The starting design is a nanobody of 113 residues, and the model finds no settled way for it to sit on its target, the preprotein translocase subunit SecB from an unclassified Treponema. All structures and outcomes that follow come from a structural model, so they are plausible predictions that no experiment has checked.

Target sequence: MNNEYTEFVKAIELSAVNLVESHEKVFFTPSDAQLDKVKIDTEHAYNKDDPINQDSTLLNHHKYKFTFSVDDKTYFVAEYIVFIAFTIKDKETVERLLKIEEIKQMFINKQIDRLVWSYLRGIVMDAFNKHSLRPIPLPLLC

Starting nanobody: QVQLQESGGGLVQPGGSLRLSCAASGTTFRLQGLGWYRQAPGKERELVASIYGVGYAIYAESVEGRFTISRDNVKNTLYLQMNSLKPEDTAMYYCRDLFDGSWGQGTQVTVSS

Computed backbone of the complex, before any changes:
């Protein structure tokens, strides 16, 4: 399984991570004391039916909603649609290995989710700054 | 809880055109990923076109250049413009929310001489 996953990763190359749509809303500005206890709620969905091999590209769309709260009150919401694309270097290898559910799940969990999260960490920091809020970084993924 | 309602299907001659509509409600429309799928008799449901955000569109090879997906965020409506229709396009057409997986009930398109 690890050898097959490595073979799969060598058959592709990251070509794009793009912000497709965003929506950000400030409800109120918390005090500095309240910001010591910020709660972050994350909702995530992705399109399971994205085409695997359109124009020699793997495409995947992710929707994230981040809800930031203090004292059980939401003060900032940020929603994003992100597009991530990989160029296929070896089509036969990709078509064969993506039929294996474990390889597909490892690709999503180890590559796509981590790349998108890292990208969104930067976007969220900029969003706080744009709205004159003290930035709260997204936590590490387990 | 996205609710989807398709319309605009019908009988058309080969080479003709139809425009399908899908009214969507229940969430912020511009943040939906939306798609059209079709199912011909005896076949599995297949993706025809998808759209994310205000204009990021993807098409199946069989319809590229003939079909155009679009959305109107004021009317909360998804469209599929189908031109140069072929008998092979005969199917039940479904609208879908690509993130939560909700389906509409479908509208029949029949292309026959």
């Amino acid at each position: 399984m690890n050898n097959e996953y490595t073979e799969f990763v060598k058959a592709i190359e990251l070509s794009a991570v793009n912000l497709v749509e965003s929506h950000e809303k400030v409800f109120f500005t918390p005090s500095d004391a309240q910001l010591d206890k910020v709660k972050i709620d994350t909702e995530h969905a992705y399109n399971k039916d994205d085409p695997i091999n359109q124009d020699s590209t793997l495409l995947n769309h992710h929707k994230y909603k981040f809800t930031f709260s203090v004292d059980d009150k939401t003060y900032f919401v940020a929603e994003y649609i992100v597009f991530i694309a990989f160029t296929i270097k070896d089509k036969e290898t990709v078509e064969r290995l993506l039929k294996i559910e474990e390889i597909k799940q490892m690709f999503i969990n180890k590559q796509i989710d981590r790349l998108v999260w890292s990208y969104l960490r930067g976007i969220v920091m900029d969003a706080f700054n744009k709205h004159s809020l003290r930035p709260i970084p997204l936590p590490l993924l387990c | 809880q996205v609710q989807l309602q398709e319309s605009g299907g019908g009988l058309v001659q080969p080479g003709g055109s139809l425009r399908l509509s899908c009214a969507a409600s229940g969430t912020t429309f511009r943040l939906q990923g939306l798609g059209w799928y079709r199912q011909a008799p005896g076949k599995e449901r297949e993706l025809v076109a998808s759209i994310y955000g205000v204009g990021y569109a993807i098409y199946a090879e069989s319809v590229e250049g003939r079909f155009t997906i679009s959305r109107d965020n004021v009317k909360n409506t998804l469209y599929l413009q189908m031109n140069s229709l072929k008998p092979e396009d005969t199917a039940m057409y479904y609208c879908r929310d690509l993130f939560d997986g909700s389906w509409g009930q479908g509208t029949q398109v029949t292309v026959s001489s």

Residues are numbered sequentially along each chain, without an antibody numbering scheme. Every substitution is in the nanobody, and each design is built on and compared with the running best, initially the starting design.

What does R96P do in CDR3, where Arg96 has no contacts we can yet trust? Predicted affinity decreases, so the arginine stays. The proline variant has no reliable placement either, which leaves no contacts to explain the result, though proline does remove a positive charge and restrict the backbone.

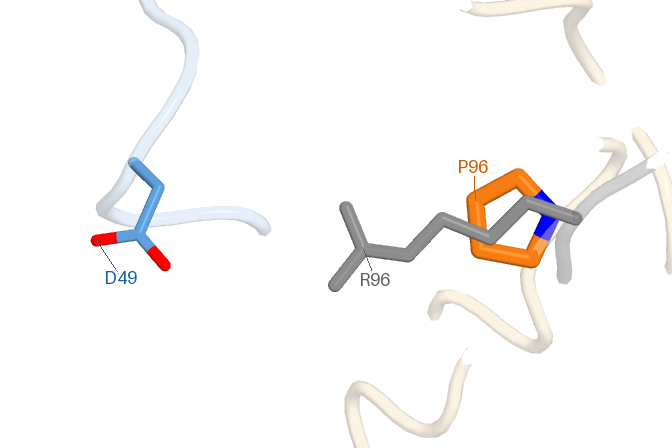
R96P is shown with target Asp49, with the old side chain gray, the new one orange and the target blue, as in every close-up. Each close-up shows one of several predicted models, with close polar atoms joined by dashes; only those that persist from model to model count as bonds in the text.

How about R30K, which swaps one positive side chain for another at a CDR1 position with no established partner? This design is more likely to bind, by the model, and becomes the running best. The nanobody now takes a definite position, with Lys30 resting against target His23. Since the charge is unchanged, the slimmer tip of lysine may simply fit better beside this target strand.

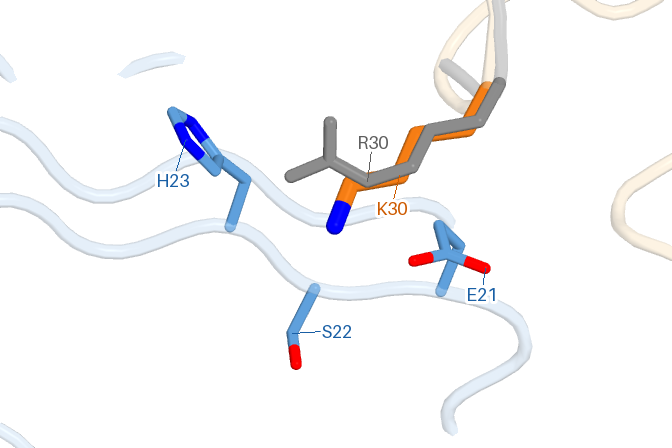
R30K is shown with target Glu21, Ser22 and His23.

What happens when Y56L and L98M are made together? Tyr56 in CDR2 lies against target His61 and Phe83, while Leu98 in CDR3 only grazes target Asn47. The pair is computed to be unfavorable and is dropped. The model can no longer place the nanobody with confidence. Leucine may be a poor partner for the target histidine, having neither a ring nor a polar group, but either substitution could be responsible.

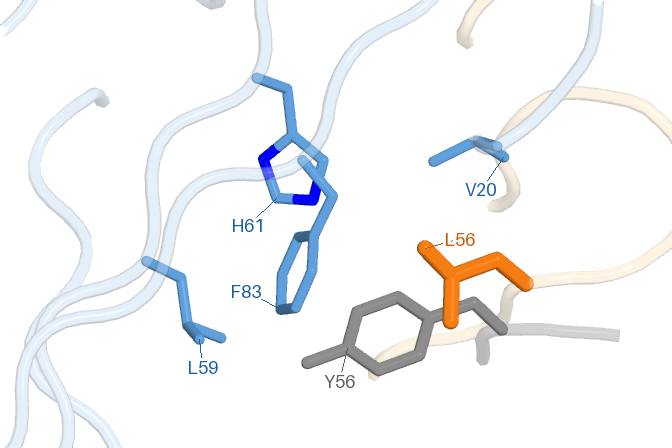
Y56L appears with target Val20, Leu59, His61 and Phe83.

How does a design with Y52R and F99V fare? Tyr52 in CDR2 touches target His61, and Phe99 in CDR3 nestles among target Ala45, Tyr46, His61, His62, Lys63 and Ile81. It is a far poorer predicted binder than the running best. No dependable pose remains. Valine probably cannot fill the space of the phenyl ring, and arginine may sit badly against the histidine, though the two effects cannot be separated.

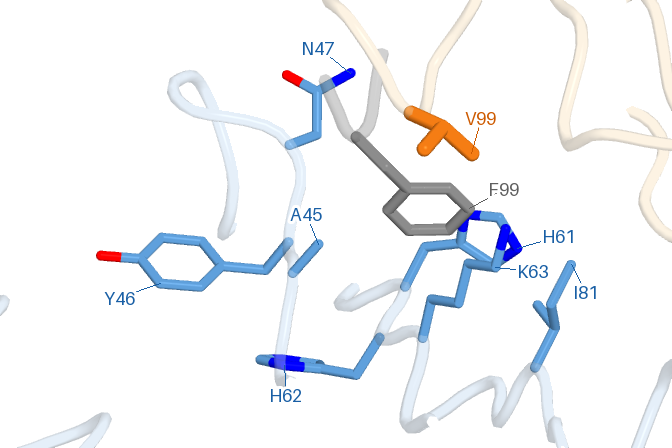
F99V is shown among target Ala45, Tyr46, Asn47, His61, His62, Lys63 and Ile81.

And if F99P alone replaces that ring, in its place between target Ala45, Tyr46, Lys63 and their neighbours? Predicted affinity decreases sharply, and Phe99 is kept. The variant has no clear position on the target. Here the loss belongs to one substitution, which likely both removes a broad packing surface and bends CDR3.

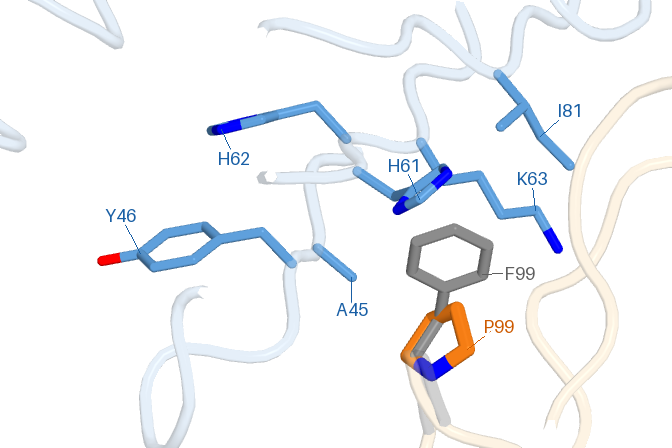
F99P is laid onto the earlier design's pose, near target Ala45, Tyr46, Lys63 and Ile81.

What should we expect from G53W with Y56D, both in CDR2? Gly53 has no consistent target partner, and Tyr56 meets target His61 and Phe83. The combination is predicted to be strongly deleterious and is set aside. With the pose uncertain, the cause is a guess: tryptophan may crowd a spot that held no side chain, or aspartate may bring an unwelcome charge to a partly hydrophobic surface.

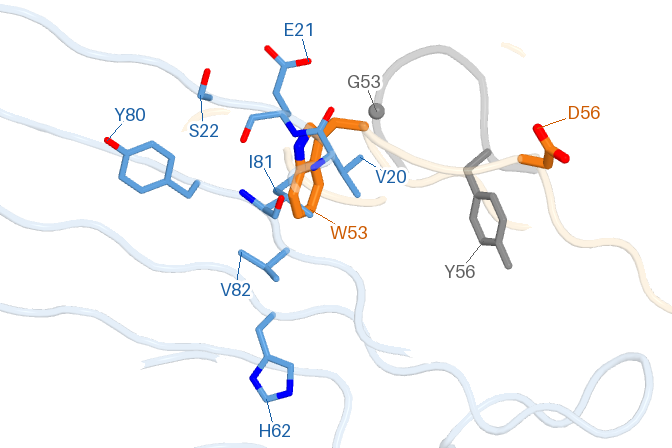
G53W and Y56D are overlaid on the earlier pose, with target Val20, Glu21, Ser22, His62, Tyr80, Ile81 and Val82.

Where do L31I and Y52R take the design? Leu31 in CDR1 lies against target Glu21, His23, Glu79 and Ile81 and makes a backbone hydrogen bond to target Lys63, while Tyr52 leans on target His61. By the model, this design is much less likely to bind, and neither substitution is kept. Its placement is unresolved. Isoleucine branches close to the backbone and might disturb that hydrogen bond, but Y52R could account for the loss by itself.

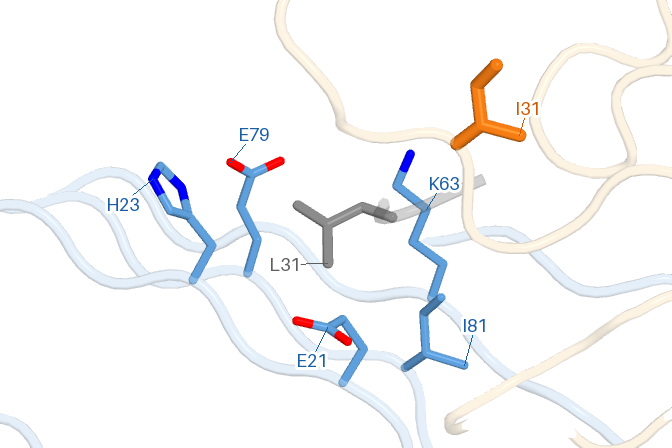
L31I is laid onto the earlier pose, with target Glu21, His23, Lys63, Glu79 and Ile81.

What does Y52N do on its own, putting a small amide where the tyrosine meets target His61? It is computed to be highly unfavorable, so Tyr52 stays. The model loses its definite pose, which suggests that the aromatic ring supplies reach and flat packing that asparagine cannot.

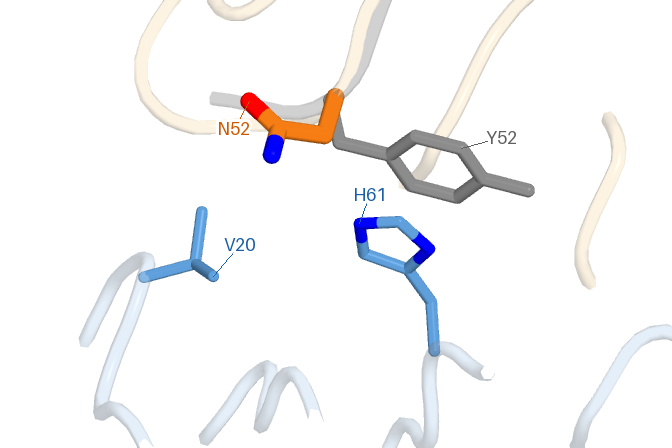
Y52N is superimposed on the earlier pose beside target Val20 and His61.

What comes of combining L31P with F99D? Both original residues contact target Lys63 and Ile81, with Leu31 also reaching target Glu79 and Phe99 target Ala45 and Tyr46. The result is a much poorer predicted binder, and the running best stands. No trustworthy arrangement emerges. Proline may distort CDR1, and aspartate would put a charge where a nonpolar ring sat, but their shares of the loss are unknown.

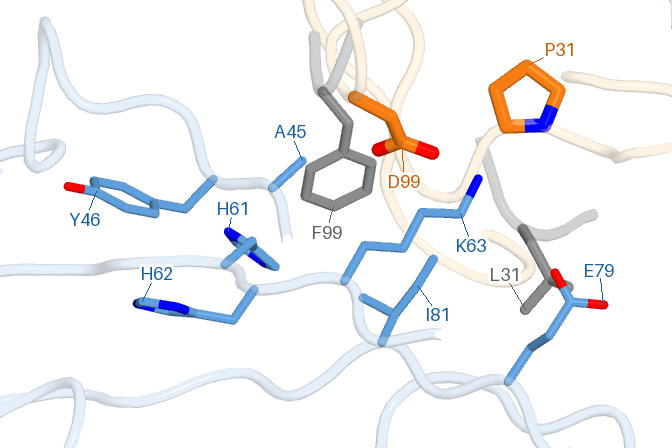
F99D and L31P are laid onto the earlier pose, near target Ala45, Tyr46, Lys63, Glu79 and Ile81.

How does the model respond to T27A, given that Thr27 in CDR1 just brushes target Lys63? Predicted affinity decreases, and the threonine is retained. The variant cannot be placed reliably. So light a contact hardly explains this; perhaps threonine helps hold the shape of the loop.

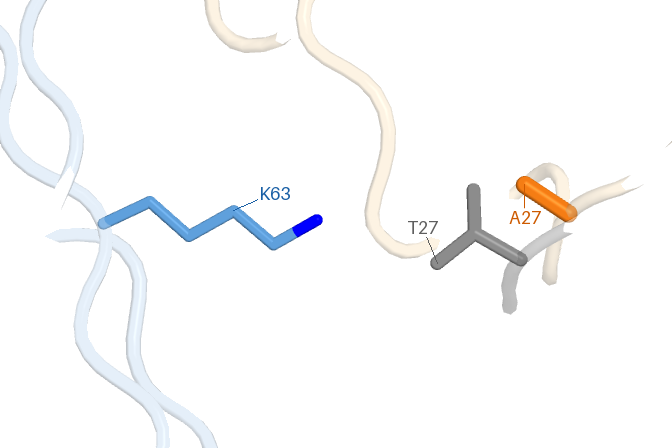
T27A is shown with target Lys63.

What follows from T28N together with Y56N? Thr28 in CDR1 makes no lasting contact with the target, and Tyr56 rests on target His61 and Phe83. The pair is predicted to be beneficial, and both substitutions enter the running best. Asn28 has no steady partner either, whereas Asn56 touches target Val20 and forms a hydrogen bond to target His61. Elsewhere in the nanobody, Leu98 settles against target Asn47 and Phe99 loses touch with target His61. A neutral polar group at position 56 may suit the histidine, which would fit the poorer designs carrying leucine or aspartate, although none of these substitutions is tested alone.

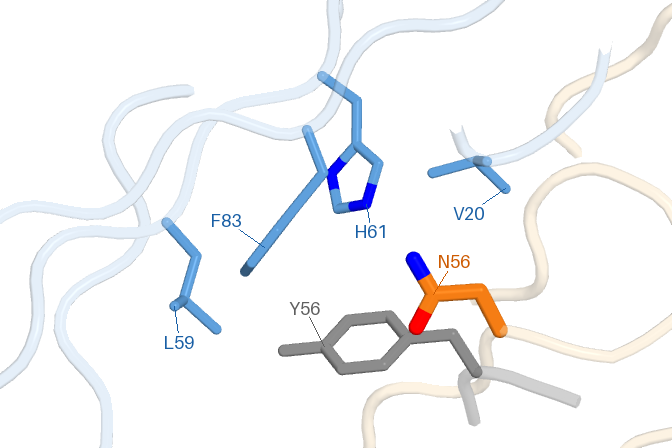
Y56N appears with target Val20, Leu59, His61 and Phe83.

What is the effect of L31R? In the running best, Leu31 contacts target Glu21, Glu79, Tyr80 and Ile81 and keeps its backbone hydrogen bond to target Lys63. Binding becomes far less likely, by the model, and the arginine is discarded. The nanobody no longer has a convincing pose. Although the nearby glutamates might seem to invite a positive charge, the position probably needs nonpolar packing against target Tyr80 and Ile81.

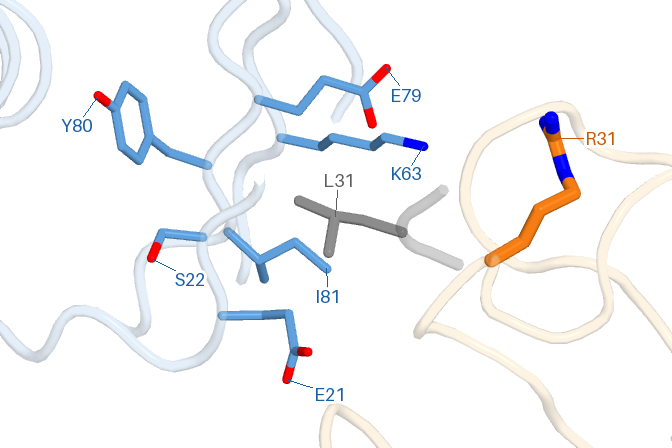
L31R is shown among target Glu21, Ser22, Lys63, Glu79, Tyr80 and Ile81.

And what of L31M, replacing the same leucine among target Glu21, Glu79, Tyr80 and Ile81? Predicted affinity increases, making this the running best. Met31 keeps those contacts and the backbone hydrogen bond, and also reaches target Ser22 and His23. Next door, nanobody Lys30 now lies against target Glu21 and forms a salt bridge with it. Methionine is flexible and unbranched but uncharged, so it can probably spread along the target strands without the cost of burying a charge.

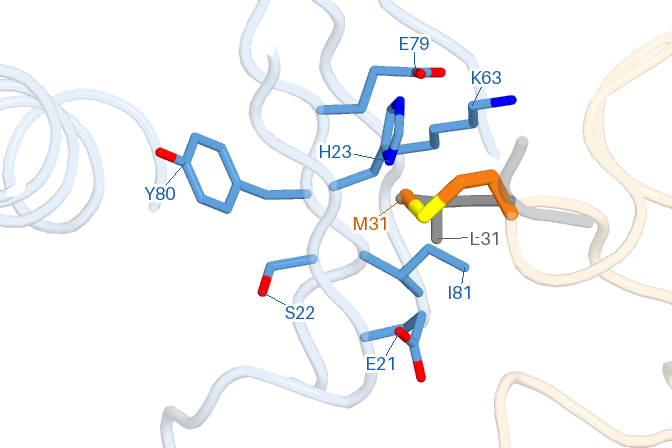
L31M is shown among target Glu21, Ser22, His23, Lys63, Glu79, Tyr80 and Ile81.

How do I58Y and L98Q work out, when Ile58 in CDR2 touches target Leu59 and Leu98 touches target Asn47? Together they are computed to be unfavorable and are not carried forward. Tyr58 keeps target Leu59 and adds His61, Gln98 stays on target Asn47, and nanobody Phe99 gains target His61 and His62. However, the salt bridge from nanobody Arg96 to target Asp49 disappears. That loss may outweigh the added packing, so more contacts need not mean a better predicted binder.

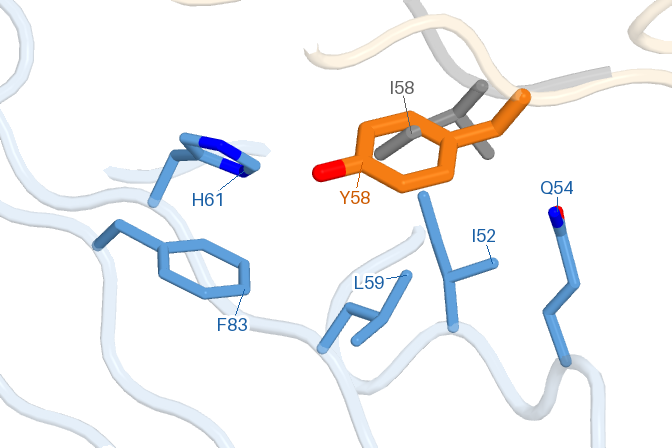
I58Y appears with target Ile52, Gln54, Leu59, His61 and Phe83.

What if L98Q is paired with K30S instead? Leu98 rests on target Asn47, and Lys30 lies against target Glu21 and His23, with a salt bridge to the glutamate. This design is a poorer predicted binder, and the running best is unchanged. Gln98 still meets target Asn47, but Ser30 only skims target Glu21. Losing the reach and charge of lysine is a plausible cause, though L98Q is common to this design and the previous one and may contribute to both losses.

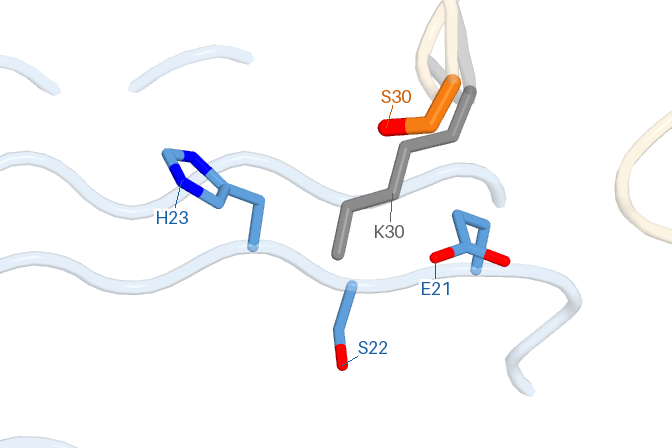
K30S is shown with target Glu21, Ser22 and His23.

What does F99Y bring, adding a hydroxyl to the ring that sits against target Ala45, Tyr46, Lys63 and Ile81? The substitution is predicted to be strongly deleterious, and phenylalanine remains. The model cannot settle on a pose. The ring probably occupies a snug space with neither room nor a hydrogen-bonding partner for the hydroxyl.

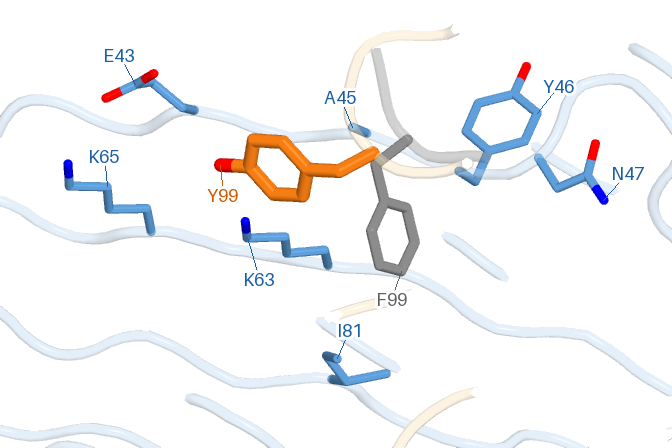
F99Y is laid onto the earlier pose, with target Glu43, Ala45, Tyr46, Asn47, Lys63, Lys65 and Ile81.

The best design overall carries T28N, R30K, L31M and Y56N. It is a far better predicted binder than the starting design, and the model is moderately confident of its interface.

Final nanobody: QVQLQESGGGLVQPGGSLRLSCAASGTNFKMQGLGWYRQAPGKERELVASIYGVGNAIYAESVEGRFTISRDNVKNTLYLQMNSLKPEDTAMYYCRDLFDGSWGQGTQVTVSS

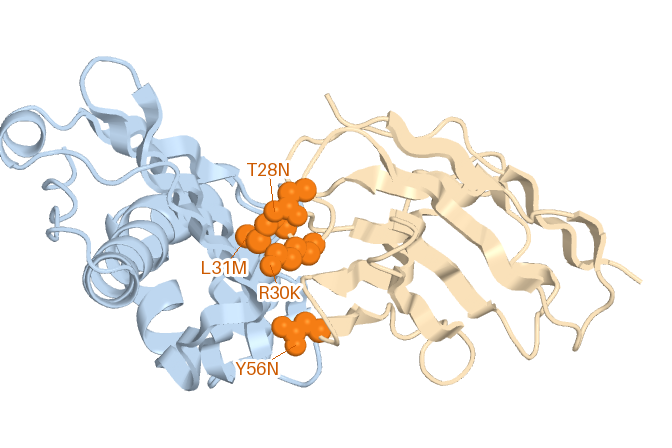
The whole final complex is shown with the target pale blue, the nanobody pale orange and the side chains that differ from the start as orange spheres.

What, then, does this target want from a binder? The predictions favor closely fitted, uncharged side chains against its strands, centred on nanobody positions 31, 52 and 99. Position 99 does best with phenylalanine, against target Ala45, Tyr46, Lys63 and Ile81. Position 52 favors tyrosine, which in the final complex lies on target His61 and Ile81 and hydrogen bonds to target Asn47. Position 31 favors a flexible nonpolar chain, methionine over leucine, with its backbone hydrogen bond to target Lys63. All three touch target Ile81.

Around that centre, the predictions favor positive partners for the target's acidic residues: Lys30 for target Glu21, and Arg96 for target Asp49, which also takes a hydrogen bond from the nanobody's framework Tyr37. Nanobody Asn56, Ile58 and Leu98 rest on target Val20, Leu59 and Asn47 respectively, though the evidence for them comes only from paired substitutions.

The predictions argue against proline at nanobody positions 96 and 99, arginine at 31, alanine at 27, and giving up the ring at 52. They also suggest caution about trading a salt bridge for extra packing, and they favor leaving Phe99 as it is, without even an added hydroxyl.